Q: An arginine on a helix, with a patch of alanines further along, marks this site on a bacterial opine dehydrogenase domain-containing protein. The binder is a nanobody.

Target: MNPIVHPPGVLLNAGRVERSRGEFYFYEEGVTPGVVKVIEGLDRERLALGAAYGIALTPVAEGFAKAGFGPRGDLWSVINGSRMLTALRAPGQLDTRWLTEDIPYGLATWTALAEKIGVEMPVARSLIALGSALLGRDFEAERRDLRALGIDNLPVESLARYLETGGKE

Starting nanobody: QVQLQESGGGLVQAGGSLRLSCAASGSVSSKAIWTWYRQAPGKQREWVATMVNTGAIAYASSVEGRFTLSRDNAKNTVYLQMNSLKPEDTAVYYCNLYQGILDYWGQGTQVTVSS

The two are predicted to dock like this:
């Protein structure tokens, strides 16, 4: 699960996913400079949320580089320098776990945390609304309950995991 | 629109200190997020520190304990106090302001730390 990259990438390529049934390389062809700007804005919102909770999250581009996907650098450079990422195919349909898990369990959980402490996440909220409209689902309602997760009392390392992955996997 | 101007860079010996400033001309939102990045020659941009609207701050592990981010809301300015500087801190330092879903960037200020 990668809520920073998958929802913006799929949503901003939604027509191509449907028309081609995923017959394109997701990162090489779909995550273009304009899409990267949206991802970087979302990532800034995630970093700000982490800072508000006292957590120094790693920018997504640095995380990709540390995981060995590509050279250290900005997001566009890391993606386009990665043999593994540039070979990855797009999902064959919009009803994909890249939306149906990453939005409710990633983005919507993040915006709920942000709301409690006064951090705004307008790109995240826009992606949640767009995904909900595209799939005819209320992803805000499908998010994990913060009290059921115990997020308010989680150790810093567990909260950082939720802010990286949405707590899934 | 917002324009950012970094200042305070220069040449300093290892172990020294510098204070960088980033001043915004124009309207700065109370929800703005301020970030410092740096880029050394031949390397990619590296995140340094972020301050959010609540005043909470996060630092990269490479600078934590040595760098301090602060702000003066009356002047729409953030400061990066850099202590115990190392040659590895040599880079162009960039200020970023995120507000209204847009990023605003300064031109950068050069910091050079000699051994």
């Amino acid at each position: 699960m990668n809520p920073i990259v998958h929802p913006p990438g799929v949503l901003l390529n939604a027509g191509r996913v449907e028309r081609s049934r995923g017959e394109f390389y997701f990162y090489e062809e779909g995550v273009t400079p304009g899409v990267v700007k949206v991802i970087e804005g979302l990532d800034r919102e995630r970093l700000a949320l982490g800072a508000a909770y006292g957590i120094a999250l790693t920018p997504v581009a640095e995380g990709f580089a540390k995981a060995g996907f590509g050279p250290r650098g900005d997001l566009w450079s890391v993606i386009n320098g990665s043999r593994m990422l540039t070979a990855l195919r797009a999902p064959g349909q919009l009803d994909t776990r890249w939306l149906t898990e990453d939005i409710p369990y990633g983005l919507a959980t993040w915006t709920a945390l942000a709301e409690k402490i006064g951090v705004e996440m307008p790109v995240a909220r826009s992606l949640i609304a767009l995904g909900s409209a595209l799939l005819g689902r209320d992803f805000e309602a499908e998010r994990r309950d913060l009290r059921a997760l115990g997020i308010d009392n989680l150790p810093v390392e567990s909260l950082a995991r939720y802010l990286e992955t949405g707590g899934k996997e | 629109q917002v324009q950012l101007q970094e200042s305070g860079g220069g040449l300093v010996q290892a172990g020294g200190s510098l204070r960088l400033s980033c001043a915004a001309s124009g309207s700065v939102s109370s929800k703005a997020i301020w970030t410092w990045y740096r880029q050394a020659p031949g390397k990619q941009r590296e995140w340094v520190a972020t301050m959010v609207n609540t005043g909470a701050i996060a630092y990269a592990s490479s600078v934590e304990g040595r760098f301090t981010l602060s702000r003066d809301n009356a002047k729409n300015t953030v400061y990066l106090q850099m202590n115990s500087l190392k040659p590895e801190d040599t880079a162009v330092y960039y200020c970023n302001l995120y507000q209204g879903i847009l990023d605003y960037w300064g031109q950068g200020t050069q910091v050079t730390v000699s051994s």

How do they meet?

A: With each chain numbered sequentially, not by an antibody scheme, that arginine is target Arg44. The binder's CDR3 lies against it, CDR2 covers target Ala48, Ala51 and Ala52, and CDR1 reaches target Glu120. All structures and binding outcomes here are computed predictions, with no experiment behind them.

Q: Trial 1 mutates binder Ala58, which rests on target Ala51 and Ala56, and binder Tyr98, which covers target Gly41, Arg44 and Glu45 and hydrogen-bonds to the glutamate. What happens to binding with A58K and Y98S?

A: It is predicted to weaken, so the start remains the incumbent, our best design so far. No reliable pose emerges. Lysine may crowd the alanines, or serine may be too short to cover the helix.

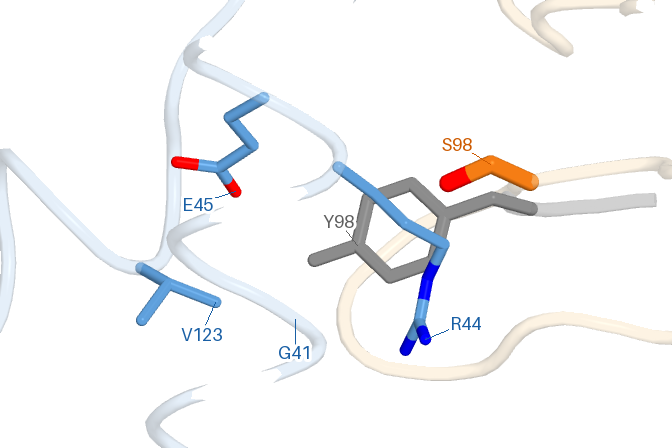
Y98S beside target Gly41, Arg44 and Glu45, with the old side chain gray, the new one orange and target residues blue. Dashes in these pictures mark polar contacts in a single prediction; the text goes by what most predictions agree on, which may be fewer bonds.

Q: Binder Lys31 forms a salt bridge with target Glu120, and binder Ile33 touches target Ala48. Any penalty from K31H and I33E in trial 2?

A: Yes, a predicted penalty, and the binder's placement becomes uncertain. Losing the charge pair or pressing a carboxylate against alanine could each be responsible.

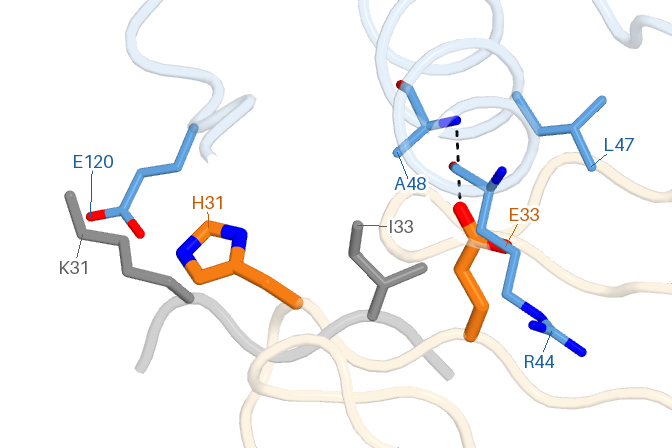
K31H and I33E with target Arg44, Leu47, Ala48 and Glu120.

Q: Binder Ile57 only grazes target Ala51. What is the impact of I57T in trial 3?

A: Predicted binding strength increases, and this becomes the incumbent. Threonine grazes the same alanine, so the contacts don't explain the gain.

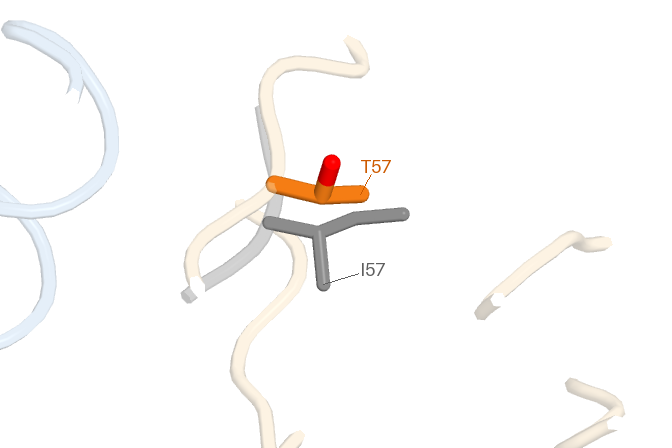
I57T, with no target residue close enough to draw.

Q: Binder Asp103 makes a salt bridge with target Arg44. What happens if trial 4 goes with D103G?

A: Modelled binding gets weaker, so aspartate stays. The variant has no dependable pose, probably because glycine cannot balance the arginine's charge.

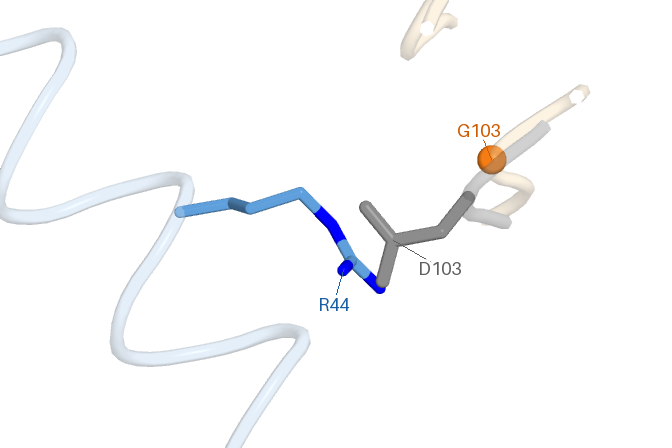
D103G beside target Arg44.

Q: Binder Val52 sits against target Ala48 and Ala52, while binder Tyr98 still covers target Gly41, Arg44 and Glu45. Any penalty from V52R and Y98R in trial 5?

A: Yes, a large predicted one, with no convincing pose. A long, charged residue may fit badly on the two alanines, though this trial cannot separate the mutations.

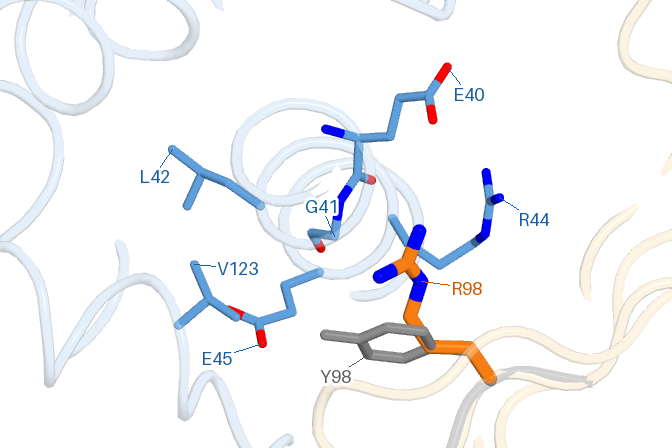
Y98R laid onto the earlier pose, near target Gly41, Arg44 and Glu45.

Q: Binder Ala56 leans on target Ala52. How does A56G affect binding strength in trial 6?

A: It increases in the prediction, and the mutation is kept. Glycine only brushes target Ala51 and Ala52. Removing the methyl may relieve crowding or let the loop bend more comfortably.

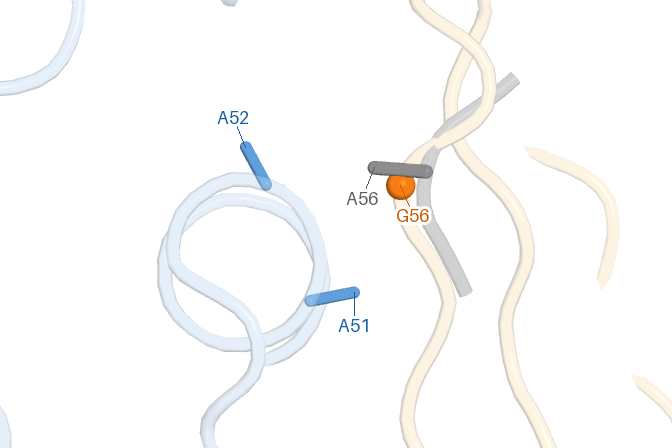
A56G beside target Ala51 and Ala52.

Q: Trial 7 changes binder Tyr98, with its hydrogen bond to target Glu45, and binder Ile101, which contacts target Pro122 and Val123. What happens with Y98R and I101V?

A: Predicted binding improves, and both join the incumbent. Valine keeps isoleucine's contacts. Arginine lies along target Gly41 and Arg44, but loses the hydrogen bond and brings like charges together, so the contacts leave the gain unexplained. Its acceptance here casts suspicion on V52R in trial 5.

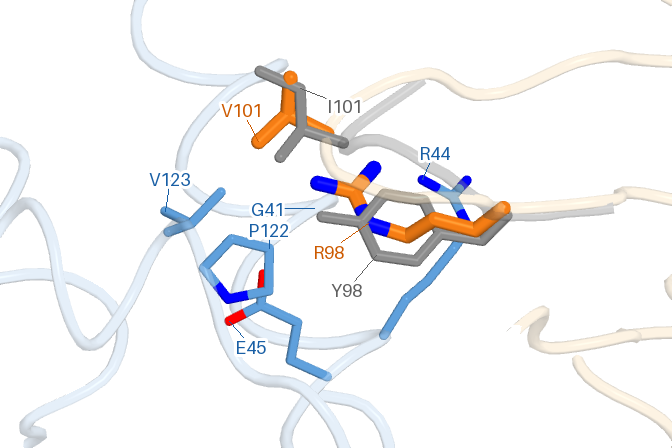
Y98R and I101V with target Gly41, Arg44, Glu45, Pro122 and Val123.

Q: Binder Gly100 hardly reaches target Pro122. Any penalty from G100F in trial 8?

A: None predicted, and no bonus either, so glycine stays. The ring settles on that proline while binder Gln44 loses contact with target Arg72, perhaps an even trade.

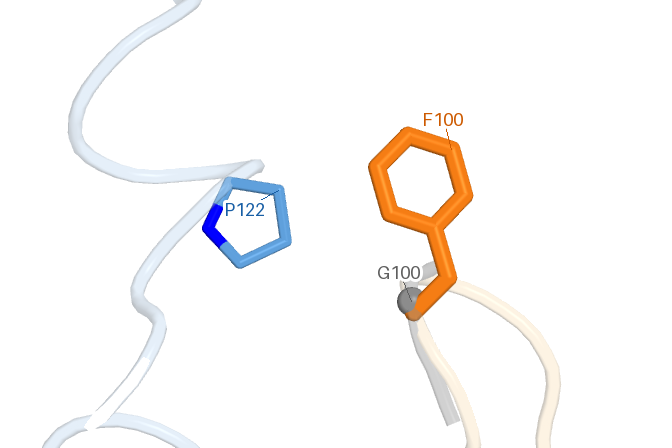
G100F beside target Pro122.

Q: Binder Gly56 skims target Ala51 and Ala52, and binder Thr57 now shares a backbone-to-backbone hydrogen bond with target Ala51. What is the impact of G56T and T57L in trial 9?

A: Computed binding strength falls sharply, and no trustworthy pose remains. Added bulk may prevent the backbones from approaching closely.

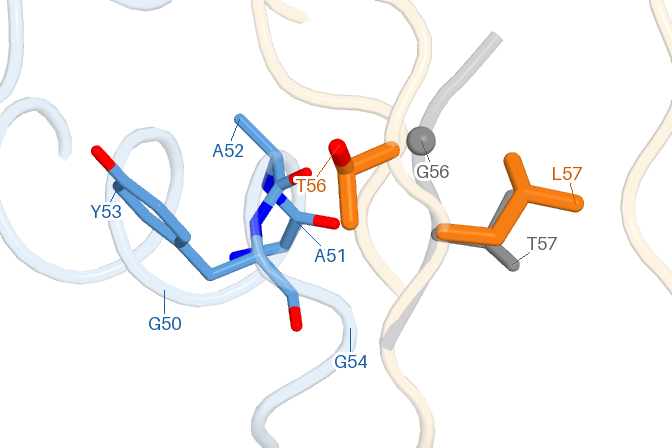
G56T and T57L laid onto the earlier pose, near target Ala51 and Ala52.

Q: Trial 10 changes only that glycine beside the two target alanines. What happens with G56S?

A: Binding is predicted to get much weaker, with no settled pose. Since even serine is rejected and glycine beats alanine, the position probably lacks room for a side chain or needs glycine's backbone freedom.

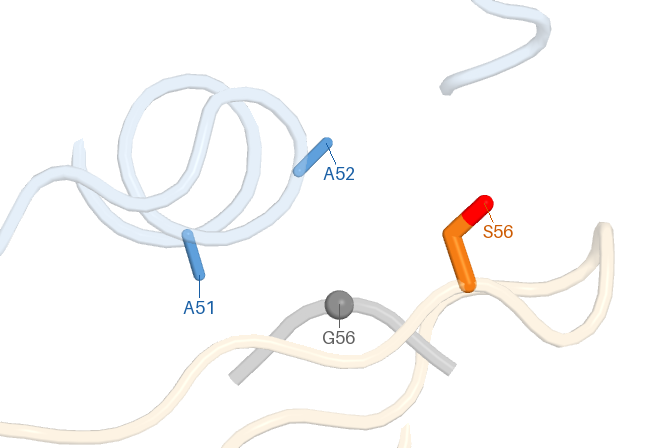
G56S beside target Ala51 and Ala52.

Q: Trial 11 takes the same glycine with binder Ala58, which rests on target Ala51 and Ala56. Any penalty from G56P and A58E?

A: Yes, a heavy one in the model, which cannot place the binder with confidence. Proline may distort the loop, and glutamate would bring charge onto a nonpolar patch.

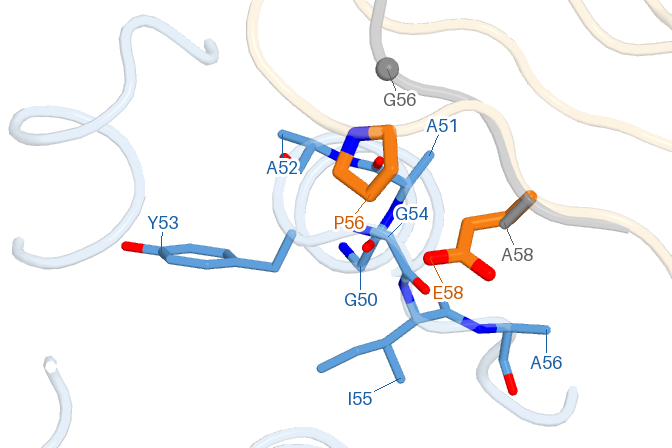
G56P and A58E laid onto the earlier pose, near target Ala51, Ala52 and Ala56.

Q: Binder Asn96 lies against target Arg44, and binder Gly56 still skims the alanines. How do G56T and N96F affect binding in trial 12?

A: Predicted strength decreases greatly, leaving no reliable pose. Losing the glycine could be enough, so this says little about phenylalanine.

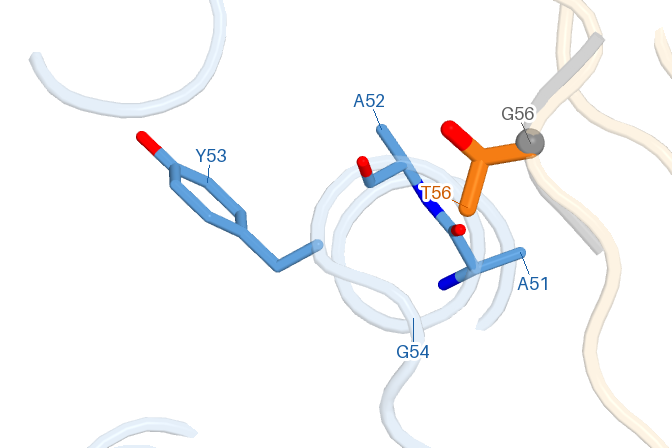
G56T laid onto the earlier pose, near target Ala51, Ala52, Tyr53 and Gly54.

Q: Binder Thr57 bonds to the backbone of target Ala51, and binder Asp103 pairs with target Arg44. What happens with T57W and D103W in trial 13?

A: Modelled binding gets far weaker. The binder adopts a different pose, in which its Trp103 meets target Tyr53 and its Trp57 finds no steady partner. Losing the salt bridge while adding two bulky rings probably undoes the original fit.

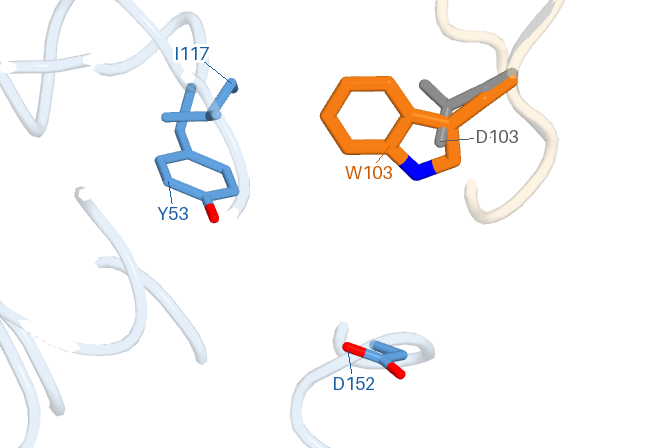
D103W near target Tyr53, Ile117 and Asp152, with the old binder laid onto the new pose.

Q: Trial 14 changes that salt-bridging aspartate and binder Val101, which touches target Pro122 and Val123. Any penalty from V101L and D103I?

A: Yes, a large predicted penalty, and the pose is unresolved. Given D103G, the missing charge is the likelier cause, though leucine may contribute.

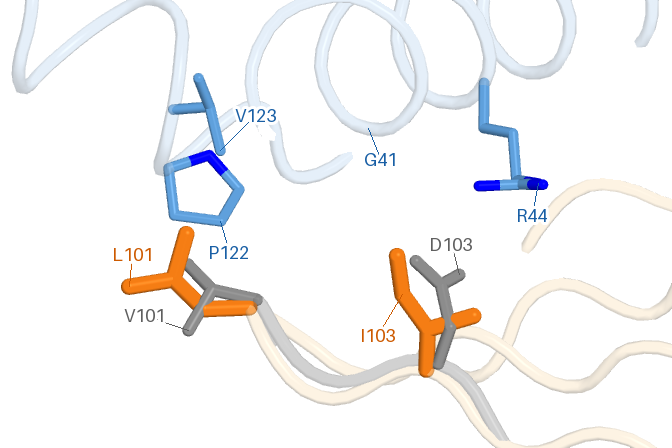
V101L and D103I laid onto the earlier pose, near target Arg44, Pro122 and Val123.

Q: Binder Thr50 contacts target Ala51, while binder Gly55 has no consistent partner. What is the impact of T50V and G55E in trial 15?

A: Predicted binding strength increases, and both are carried forward. Valine lightly touches target Leu47, Ala48 and Ala51, and glutamate makes no lasting contact. Binder Trp47 loses target Ala56, binder Val101 loses target Val123, and binder Thr57 loses its backbone bond. Valine may suit the nonpolar surroundings, but the contacts don't readily explain the gain.

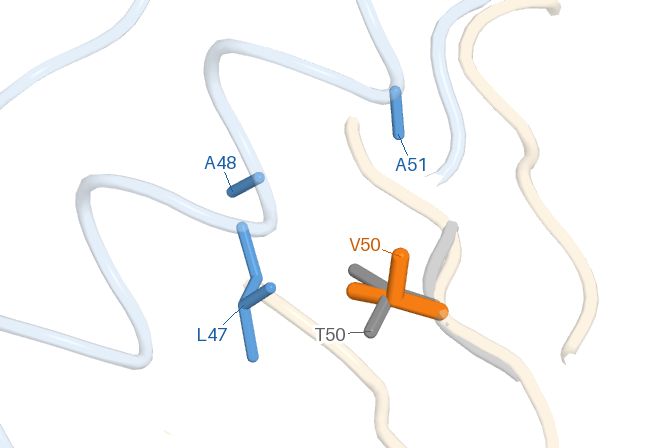
T50V beside target Leu47, Ala48 and Ala51.

Q: Binder Thr54 has no stable target contact, and binder Arg98 lies on target Gly41 and Arg44. What happens with T54D and R98F in trial 16?

A: Computed binding improves, giving a new incumbent. Phenylalanine covers target Gly41, Arg44 and Glu45, while the new aspartate finds no steady partner. Binder Lys31 gains a hydrogen bond to the backbone of target Gly118, binder Val101 regains target Val123, and binder Asp103 nestles against target Arg44. Replacing charge repulsion with a flat, neutral ring plausibly helps, though neither mutation is tested alone.

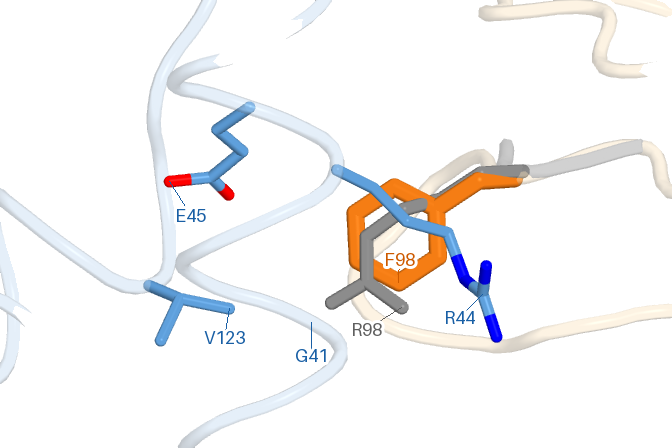
R98F with target Gly41, Arg44, Glu45 and Val123.

Q: Binder Ile33 still presses on target Ala48. Any penalty from I33A in trial 17?

A: Yes, a severe predicted one, with no credible pose. Alanine probably leaves a gap where isoleucine reaches the helix.

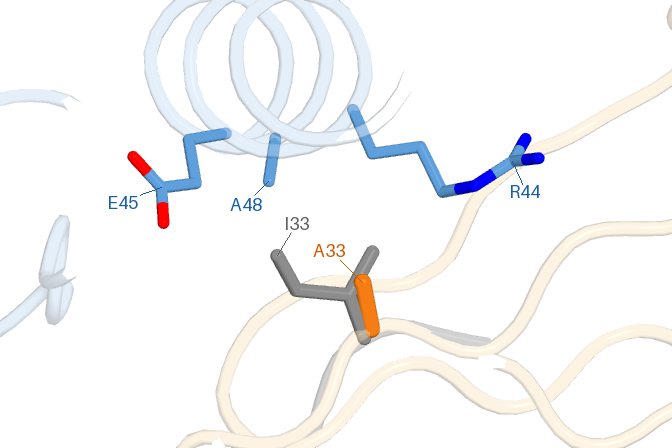
I33A laid onto the earlier pose, near target Arg44, Glu45 and Ala48.

Q: Binder Ala58 still sits on target Ala51 and Ala56. How does A58Y affect binding in trial 18?

A: Predicted strength drops steeply. Tyrosine hydrogen-bonds to the backbones of target Leu47, Ala51 and Ile55 and lies against target Leu47, Ala56 and Leu57. However, the pose shifts: binder Gln44 leaves target Arg72 and Gly73, and binder Val52 leaves target Ala52. The ring seems to win local contacts at the expense of the wider fit.

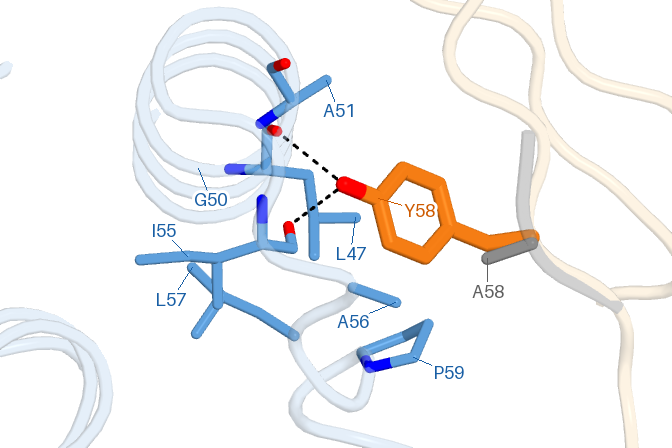
A58Y near target Leu47, Ala51, Ile55, Ala56 and Leu57, with the old binder laid onto the new pose.

Q: Which design comes out best?

A: The incumbent from trial 16, predicted to bind far better than the start. It carries T50V, T54D, G55E, A56G, I57T, Y98F and I101V.

Final nanobody: QVQLQESGGGLVQAGGSLRLSCAASGSVSSKAIWTWYRQAPGKQREWVAVMVNDEGTAYASSVEGRFTLSRDNAKNTVYLQMNSLKPEDTAVYYCNLFQGVLDYWGQGTQVTVSS

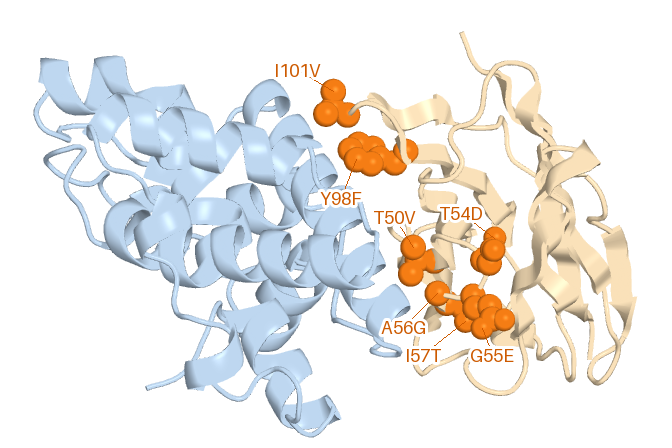
The final complex, with the target pale blue, the binder pale orange and side chains that differ from the start as orange spheres.

Q: So what does this target want from a binder?

A: The predictions favor surrounding target Arg44. Binder Asp103 supplies a negative charge, supported by a hydrogen bond from binder Tyr37 and packing from binder Asn96 and Phe98. Binder position 98 appears to suit a large side chain, with a neutral ring in the best design.

Over the target's alanines, they favor nonpolar groups of fitting size: the binder's branched Ile33 and Val52, its small Ala58, and its Gly56 with no side chain at all. Around the edges, binder Val101 meets target Pro122 and Val123, and binder Lys31 and Asn53 bond to the backbone of target Gly118. In the binder's framework, Trp47 covers target Leu47 and Pro59, and Gln44 meets target Arg72 and Gly73.

On the binder, they disfavor removing the charge at 103, shrinking 33, adding a side chain at 56 or placing bulk at 58. Less certainly, since those mutations come in pairs, they also disfavor charge at 33, 52 or 58, facing the alanine patch.